# Fitting a nanobody to a PTS EIIA type-4 domain

The site posed a mixed chemical problem: exposed aromatic and aliphatic side chains on helices, interspersed with charged groups and flanked by acidic loops. A binder had to cover the greasy parts without stranding polar groups away from water. The target was a PTS EIIA type-4 domain-containing protein from Erysipelotrichales, possibly just one domain of it, and the binder was a 113-residue nanobody. No experiments stand behind these structures or outcomes; all are predictions.

Target sequence: MIGILLISHGPLAQGLKETYCFFNDESDLLDVLCLQEKDDPADFHEKLSLKCDELDQGDGILIFCDIPGGSPANQAQILQAQRKHDLHIISGCNLIMVLEAYISRNFMDLDALCKHCIAKGRESIMELQLSNVEEADEDAEF

Starting nanobody: QVQLVESGGGLVQPGRSLRLSCAASGYISGMWFMAWYRQAPGKQRELVASIIGKKYTEYADSVKGRFTISRDNGKNTVYLQMNSLKPEDTAVYYCNVWNSEYWGQGTQVTVSS

This is the structural model for those sequences.
Amino acid sequence: MIGILLISHGPLAQGLKETYCFFNDESDLLDVLCLQEKDDPADFHEKLSLKCDELDQGDGILIFCDIPGGSPANQAQILQAQRKHDLHIISGCNLIMVLEAYISRNFMDLDALCKHCIAKGRESIMELQLSNVEEADEDAEF
Amino acid sequence: QVQLVESGGGLVQPGRSLRLSCAASGYISGMWFMAWYRQAPGKQRELVASIIGKKYTEYADSVKGRFTISRDNGKNTVYLQMNSLKPEDTAVYYCNVWNSEYWGQGTQVTVSS
């Protein structure tokens, strides 16, 4: 099964996992690593490597990060270049990508999963239109 | 091709129960959100119940306490348990996933004496 790792500056990755857990009881092979303001980059890299060792069950790891070119993303790419793990890295993570990835990883390989999550994450970003409300029951709540 | 198939409808007397099933033949994008809708003749399709992930559920006020949505953890199947059925529950029931334009044939539920 493909491992999933959420990484970010500050608490964003933790917030994504906690929101995932708001909807789900289980989070097998779904973990986080948050860069704290005072963290040493080398310490972050070591923690990242240990997380990937735990998550790699032989089918690779999909990493979601926040900012392309930020420290978390850069450290993940350094680890990727070491070729110890099969890693794919997606920046600009949103909640829809996480919800899709957790289920979809059971049905596709890592390369396909990466492309799928990018597509679904982009599809979820839209300006909501009033016409989307006309089919909802006025009494229904989400 | 993967599809959602609704089943379990029928003709029942008021106060009886039915269990609807929504089965996927494989993976469908958006399955993390699944919902039941219904459409009575001459009315608009309305949301009845939804489930996000495995545990987060919401219901239309008209069915709260009578209907229960659930998901089979090992199966691509979502259920709607409908208890204490009323004539106003008569409709074609459909299931769907997030951001799907696909609507199946649905399953007819008729509640009459």

Numbering runs sequentially along each chain rather than following an antibody scheme. Substitutions were always in the binder, and each variant was built on and compared with the incumbent, the leading design at that point.

## 1. Y27L and G53R

Y27L in CDR1 with G53R in CDR2 was predicted to bind worse. Y27 had hydrogen-bonded to target E100, S104 and H116 and rested against I103, F107 and M108, whereas leucine kept no lasting contact. R53 reached target Y20, F23, N24, L99 and I103, but apparently did not make up for the losses, which included binder S29's bond to target E100.

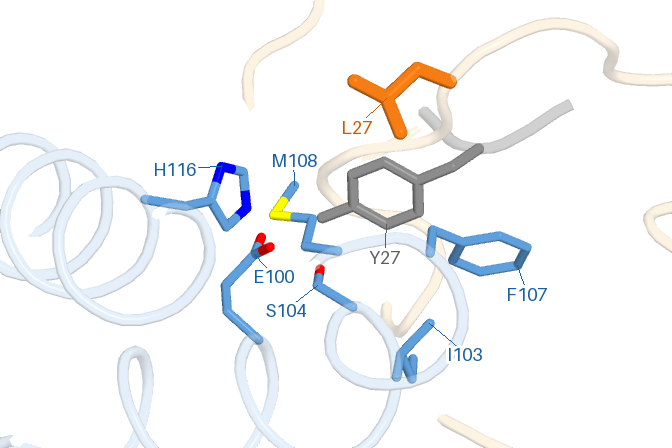
Y27L near target E100, S104, F107 and H116, with the old side chain gray, the new one orange and target residues blue. Throughout, dashed lines are the polar contacts of just the one model drawn; the text counts only contacts that most of the models share.

## 2. W32I

W32I in CDR1 underperformed in silico, and no reliable binding geometry emerged. The tryptophan had covered target I96 and L99 while hydrogen-bonding to E100. Isoleucine is greasy too, but lacks both the broad ring and a side-chain donor, which may explain the result.

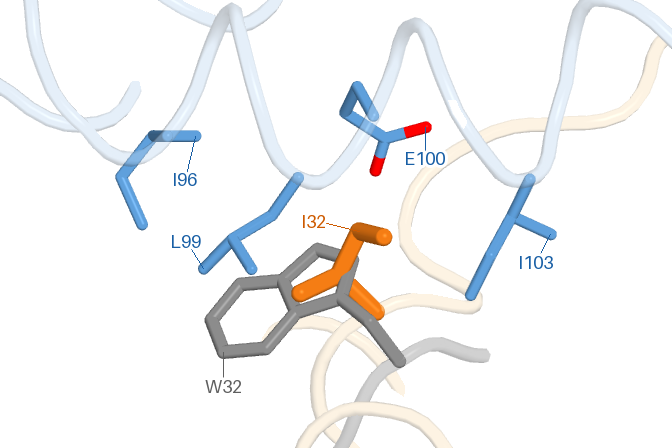
W32I beside target I96, L99, E100 and I103.

## 3. K55R and Y56R

Together, the CDR2 substitutions K55R and Y56R were expected to reduce affinity. R55 kept lysine's salt bridge to target D25 and its bonds to the C21 and F23 backbone, while R56 still touched target F22 and F23. The binder shifted, however, and these largely preserved contacts offered no clear explanation.

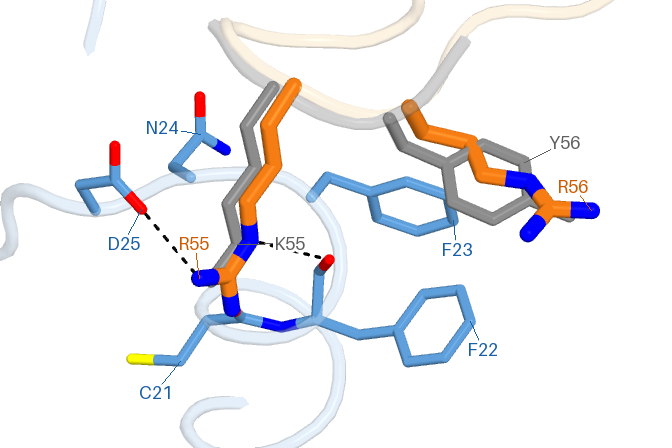
K55R and Y56R beside target C21 through D25.

## 4. G30H and W32L

Combining G30H and W32L in CDR1 was predicted to be severely damaging, and the binder could not be placed with confidence. G30's backbone and W32 had both hydrogen-bonded to target E100. Crowding at the former glycine, loss of the indole, or both could have been responsible.

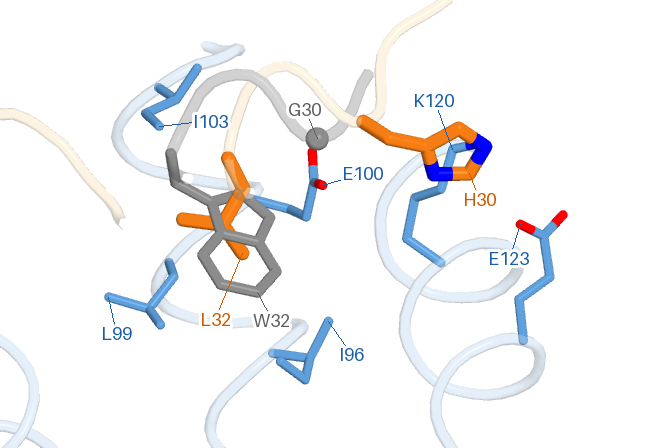
W32L and G30H near target I96, L99, E100 and K120.

## 5. G53F

G53F in CDR2 was predicted to bind better and became the incumbent. Glycine had only grazed target F23 and N24; phenylalanine lay against both and reached Y20, L99 and Y102. Binder M31 also picked up target I103. Covering this largely hydrophobic patch probably outweighed the loss of binder K54's backbone hydrogen bonds and Y27's bond to target S104.

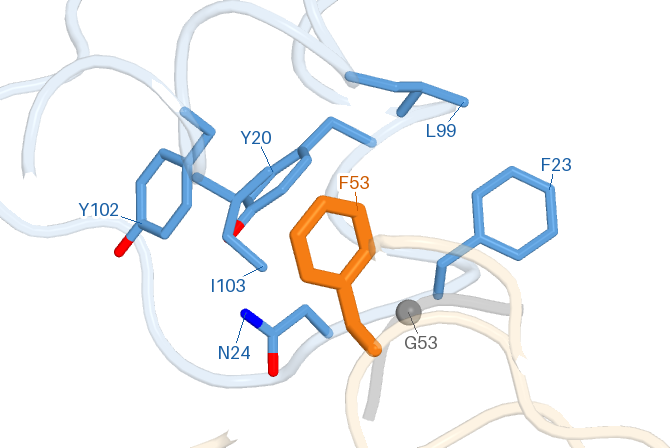
G53F among target Y20, F23, N24, L99 and Y102.

## 6. M31F and W32Y

The CDR1 pair M31F and W32Y was predicted to destabilize the complex. F31 touched target I103 just as methionine had. Y32 retained target L99, E100 and I103 but lost I96 and the hydrogen bond to E100, and binder W98 in CDR3 also left I96. Tyrosine seemed an incomplete stand-in for tryptophan, although M31F may have contributed.

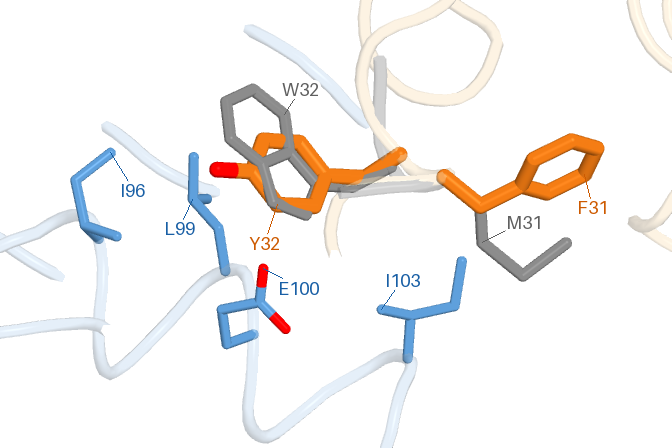
W32Y and M31F beside target I96, L99, E100 and I103.

## 7. S29P and K55Q

S29P in CDR1 with K55Q in CDR2 was expected to reduce affinity sharply. Proline leaned against target H116 and K120 but could not supply serine's hydrogen bond to E100. Glutamine bonded to the target backbone at F23 and D25, yet gave up the D25 salt bridge and the bond to C21. Either set of polar losses could have mattered.

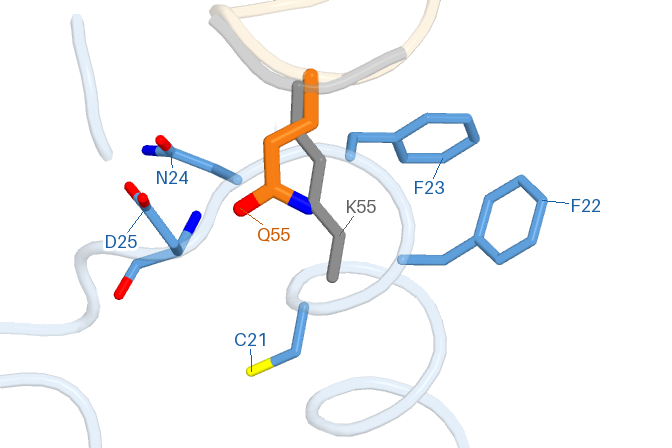
K55Q beside target C21, F22, F23, N24 and D25.

## 8. Y27H and F33L

Y27H with F33L, both in CDR1, outperformed the incumbent in silico and was carried forward alongside G53F. The smaller histidine gave up tyrosine's hydrogen bonds to target E100 and H116, formed one to S104, and stayed against F107 and M108. L33 preserved the contact with target F142, and binder M31 gained target F107. The loop may have settled more snugly, but neither substitution could be credited alone.

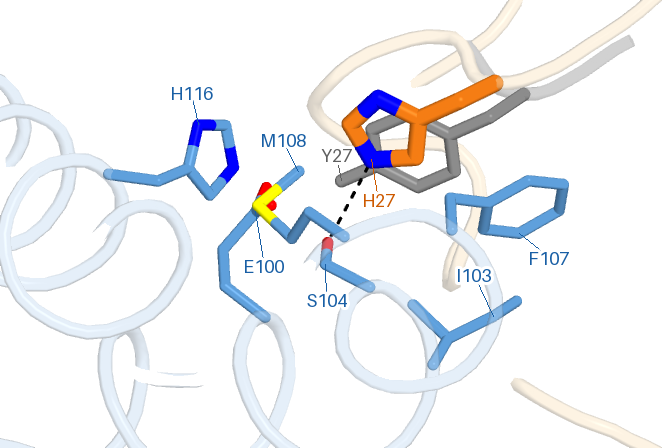
Y27H near target E100, S104, F107, M108 and H116.

## 9. G30R and I52K

G30R in CDR1 plus I52K in CDR2 was predicted to bind much worse, with no dependable model of the complex. G30 had offered its backbone to target E100, and I52 had rested on target F23. A bulky arginine might have crowded the first site, while lysine brought charge to a hydrophobic contact at the second.

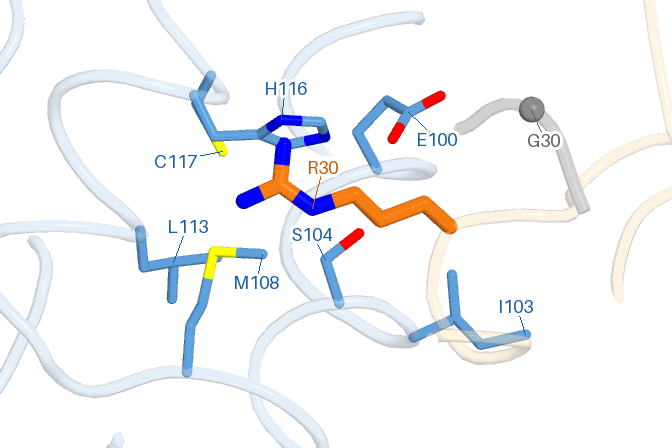
G30R laid onto the earlier design's pose, near target E100, I103, S104 and H116.

## 10. Y56K

On its own, Y56K in CDR2 was predicted to be damaging. Lysine still reached target F22 and F23, but neighboring binder K55 lost its main-chain hydrogen bond with F23. A flexible, charged chain was probably a poorer partner for these rings than tyrosine's flat face.

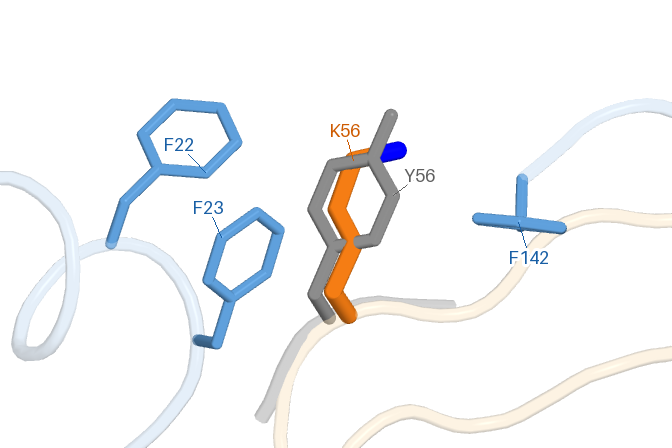
Y56K with target F22, F23 and F142.

## 11. E58Y

E58Y in CDR2 was predicted to be tolerated, scoring about level with the incumbent, and was not kept. Both side chains touched target E141 and F142, and binder I52 and W98 gained contact with F142. Removing a negative charge beside the acidic tail brought no clear benefit, perhaps because that terminus is flexible.

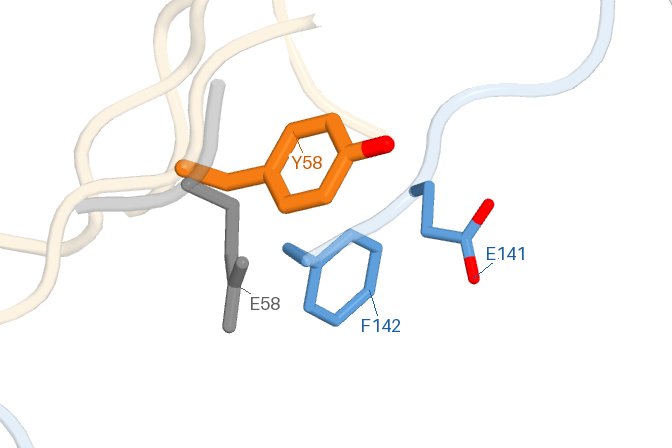
E58Y beside target E141 and F142.

## 12. H27Y and F53G

Reverting CDR1 and CDR2 with H27Y and F53G was predicted to destabilize the complex substantially. Y27 recovered its hydrogen bonds to target E100 and H116, and binder K54 regained its backbone bonds. However, glycine vacated target Y20, L99 and Y102, while binder M31 lost target F107 and W32 lost target I103. Restored hydrogen bonds apparently could not replace the hydrophobic coverage, consistent with variant 5.

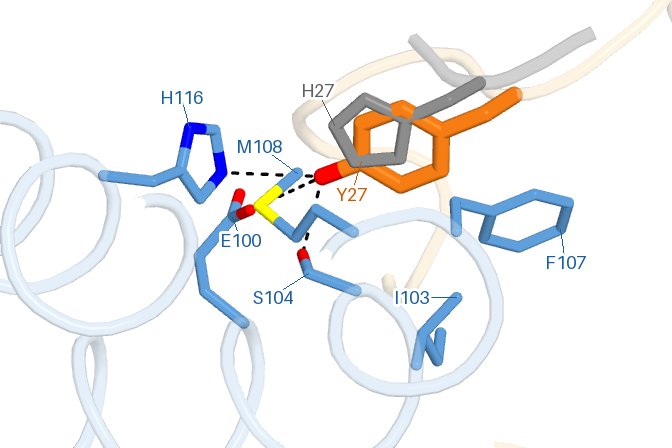
H27Y near target E100, S104, F107, M108 and H116.

## 13. W32P and L33V

The adjacent CDR1 substitutions W32P and L33V underperformed badly in silico, leaving the binder's placement uncertain. Proline removed the indole that had spanned target I96, L99, E100 and I103, and may have distorted the loop. Valine shortened the side chain that had met target F142, though its share of the effect was unknown.

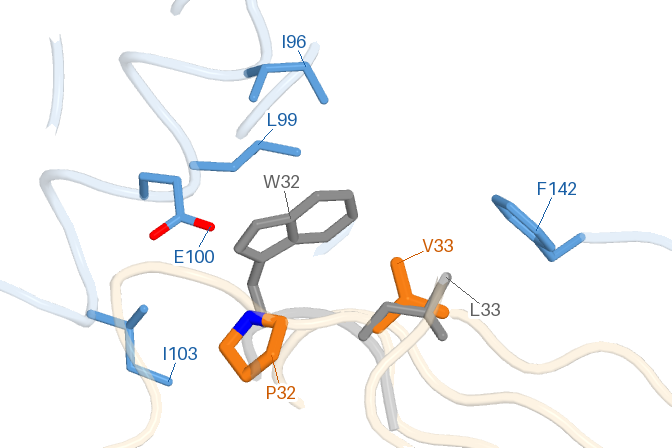
W32P and L33V laid onto the earlier design's pose, near target I96, L99, E100, I103 and F142.

## 14. G26K and S50G

G26K in CDR1 with S50G in CDR2 was predicted to bind worse. Both positions were peripheral: G26 had brushed target F107, and S50 had skimmed E141 and F142. Lysine found no stable partner, and glycine only grazed F142. Binder M31 lost target I103 and F107, suggesting an indirect effect on how CDR1 sat.

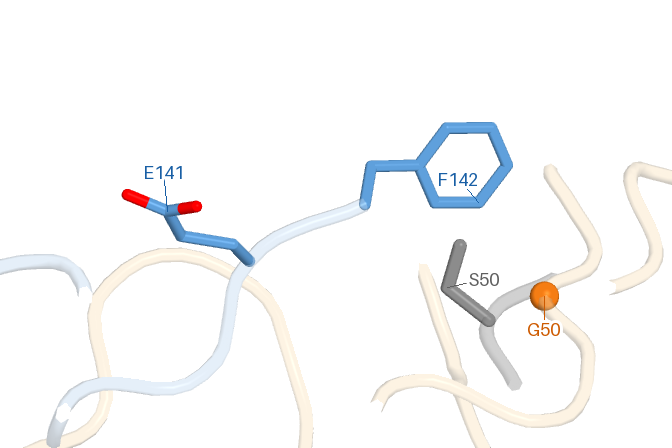
S50G near target E141 and F142.

## 15. Y56E

Y56E in CDR2 was expected to reduce affinity markedly. Glutamate kept target F23 but lost F22; elsewhere, binder M31 lost target I103 and F107, and binder E58 lost target F142. A carboxylate is costly to desolvate against aromatic rings, and the target's overall acidity may have made it less welcome than lysine.

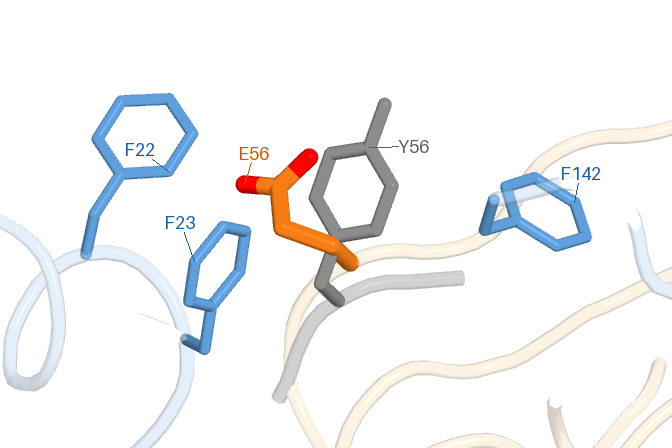
Y56E with target F22, F23 and F142.

## 16. Y56T and Y59H

The CDR2 pair Y56T and Y59H underperformed in silico. The short threonine touched target F23 but no longer F22, and H59 lost tyrosine's faint contact with target D139 and A140. Binder M31 also left target I103. The result fitted a preference for a ring at position 56, without isolating it.

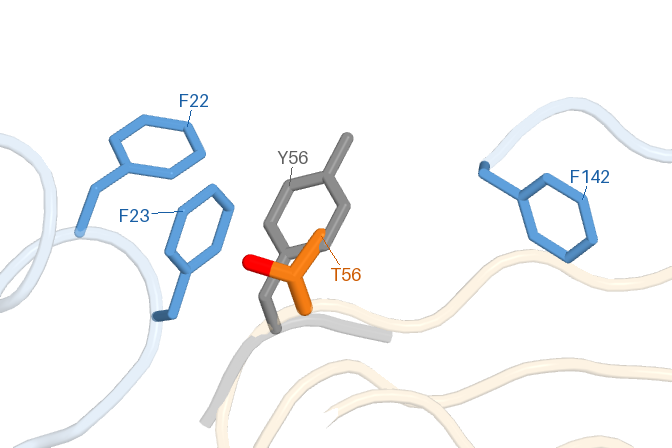
Y56T with target F22, F23 and F142.

## 17. S29T

S29T in CDR1 was predicted to destabilize the complex, despite adding only a methyl group. Serine had hydrogen-bonded to target E100 and K120; threonine merely rested against H116 and K120. Its branching may have turned the hydroxyl away from those charged partners.

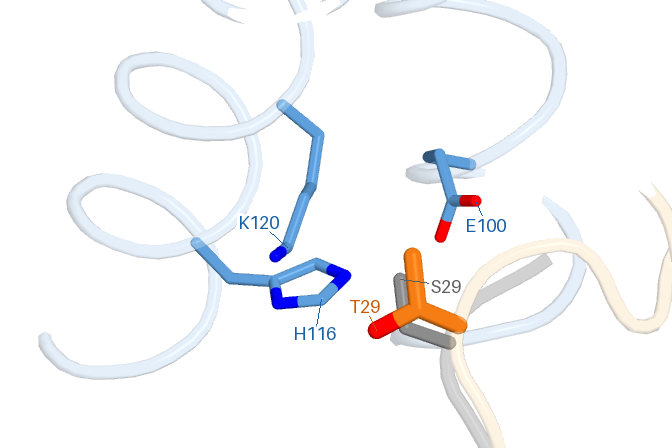
S29T beside target E100, H116 and K120.

## 18. G30Q

G30Q in CDR1 was predicted to be highly damaging. Glutamine touched target F107, but the backbone bond to E100 disappeared, as did binder H27's bond to target S104 and S29's bonds to target E100 and K120. As with histidine and arginine earlier, a larger residue here probably disturbed the loop's close approach to the helix.

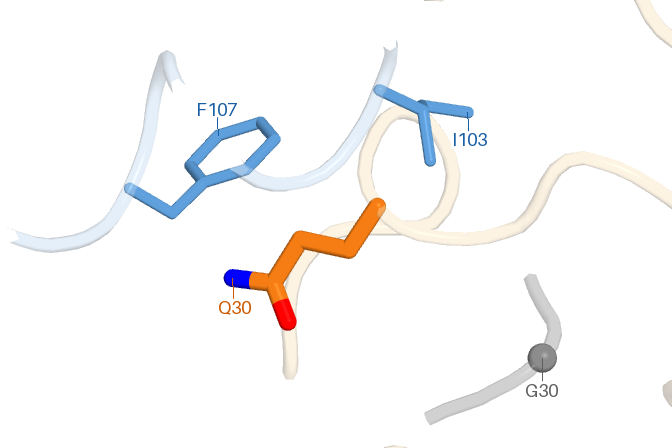
G30Q near target I103 and F107, with the old binder laid onto the new pose.

## The resulting design

The best design was variant 8, carrying Y27H, F33L and G53F. It was predicted to bind far better than the starting nanobody, with moderate confidence in the modelled interface.

Final sequence: QVQLVESGGGLVQPGRSLRLSCAASGHISGMWLMAWYRQAPGKQRELVASIIFKKYTEYADSVKGRFTISRDNGKNTVYLQMNSLKPEDTAVYYCNVWNSEYWGQGTQVTVSS

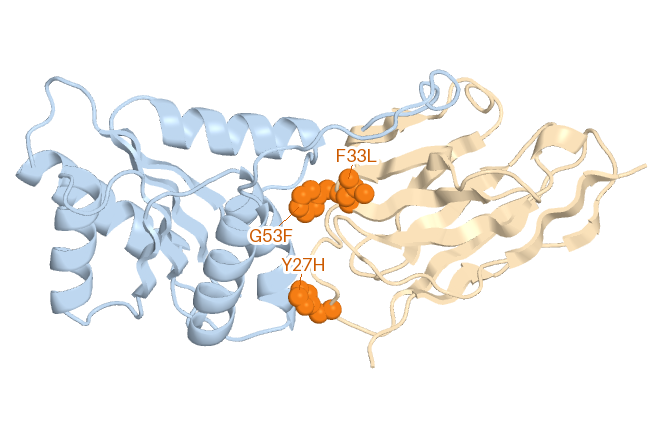
The final complex, with the target pale blue, the binder pale orange and side chains that differ from the start as orange spheres.

## What this target wants from a binder

The predictions favored hydrophobic coverage combined with well-placed polar groups. In CDR1, that meant tryptophan at 32, spanning target I96, L99 and I103 while bonding to E100, plus glycine at 30 and serine at 29 to maintain the hydrogen bonds around target E100 and K120. Binder M31 covered target I103 and F107. Histidine at 27 and leucine at 33 were favored as a pair.

In CDR2, the predictions favored phenylalanine at 53, against target Y20, F23, L99 and Y102, and tyrosine at 56, against target F22 and F23. Hydrophobic I52 beside target F23 and positive K55 beside target D25 also looked worth keeping, although both were changed only in combination. Tyrosine at 58, beside the target's tail, offered no predicted gain.

The changes to avoid, on these predictions, were bulk at 30, branching at 29, smaller side chains at 32 and charge at 56, especially negative charge.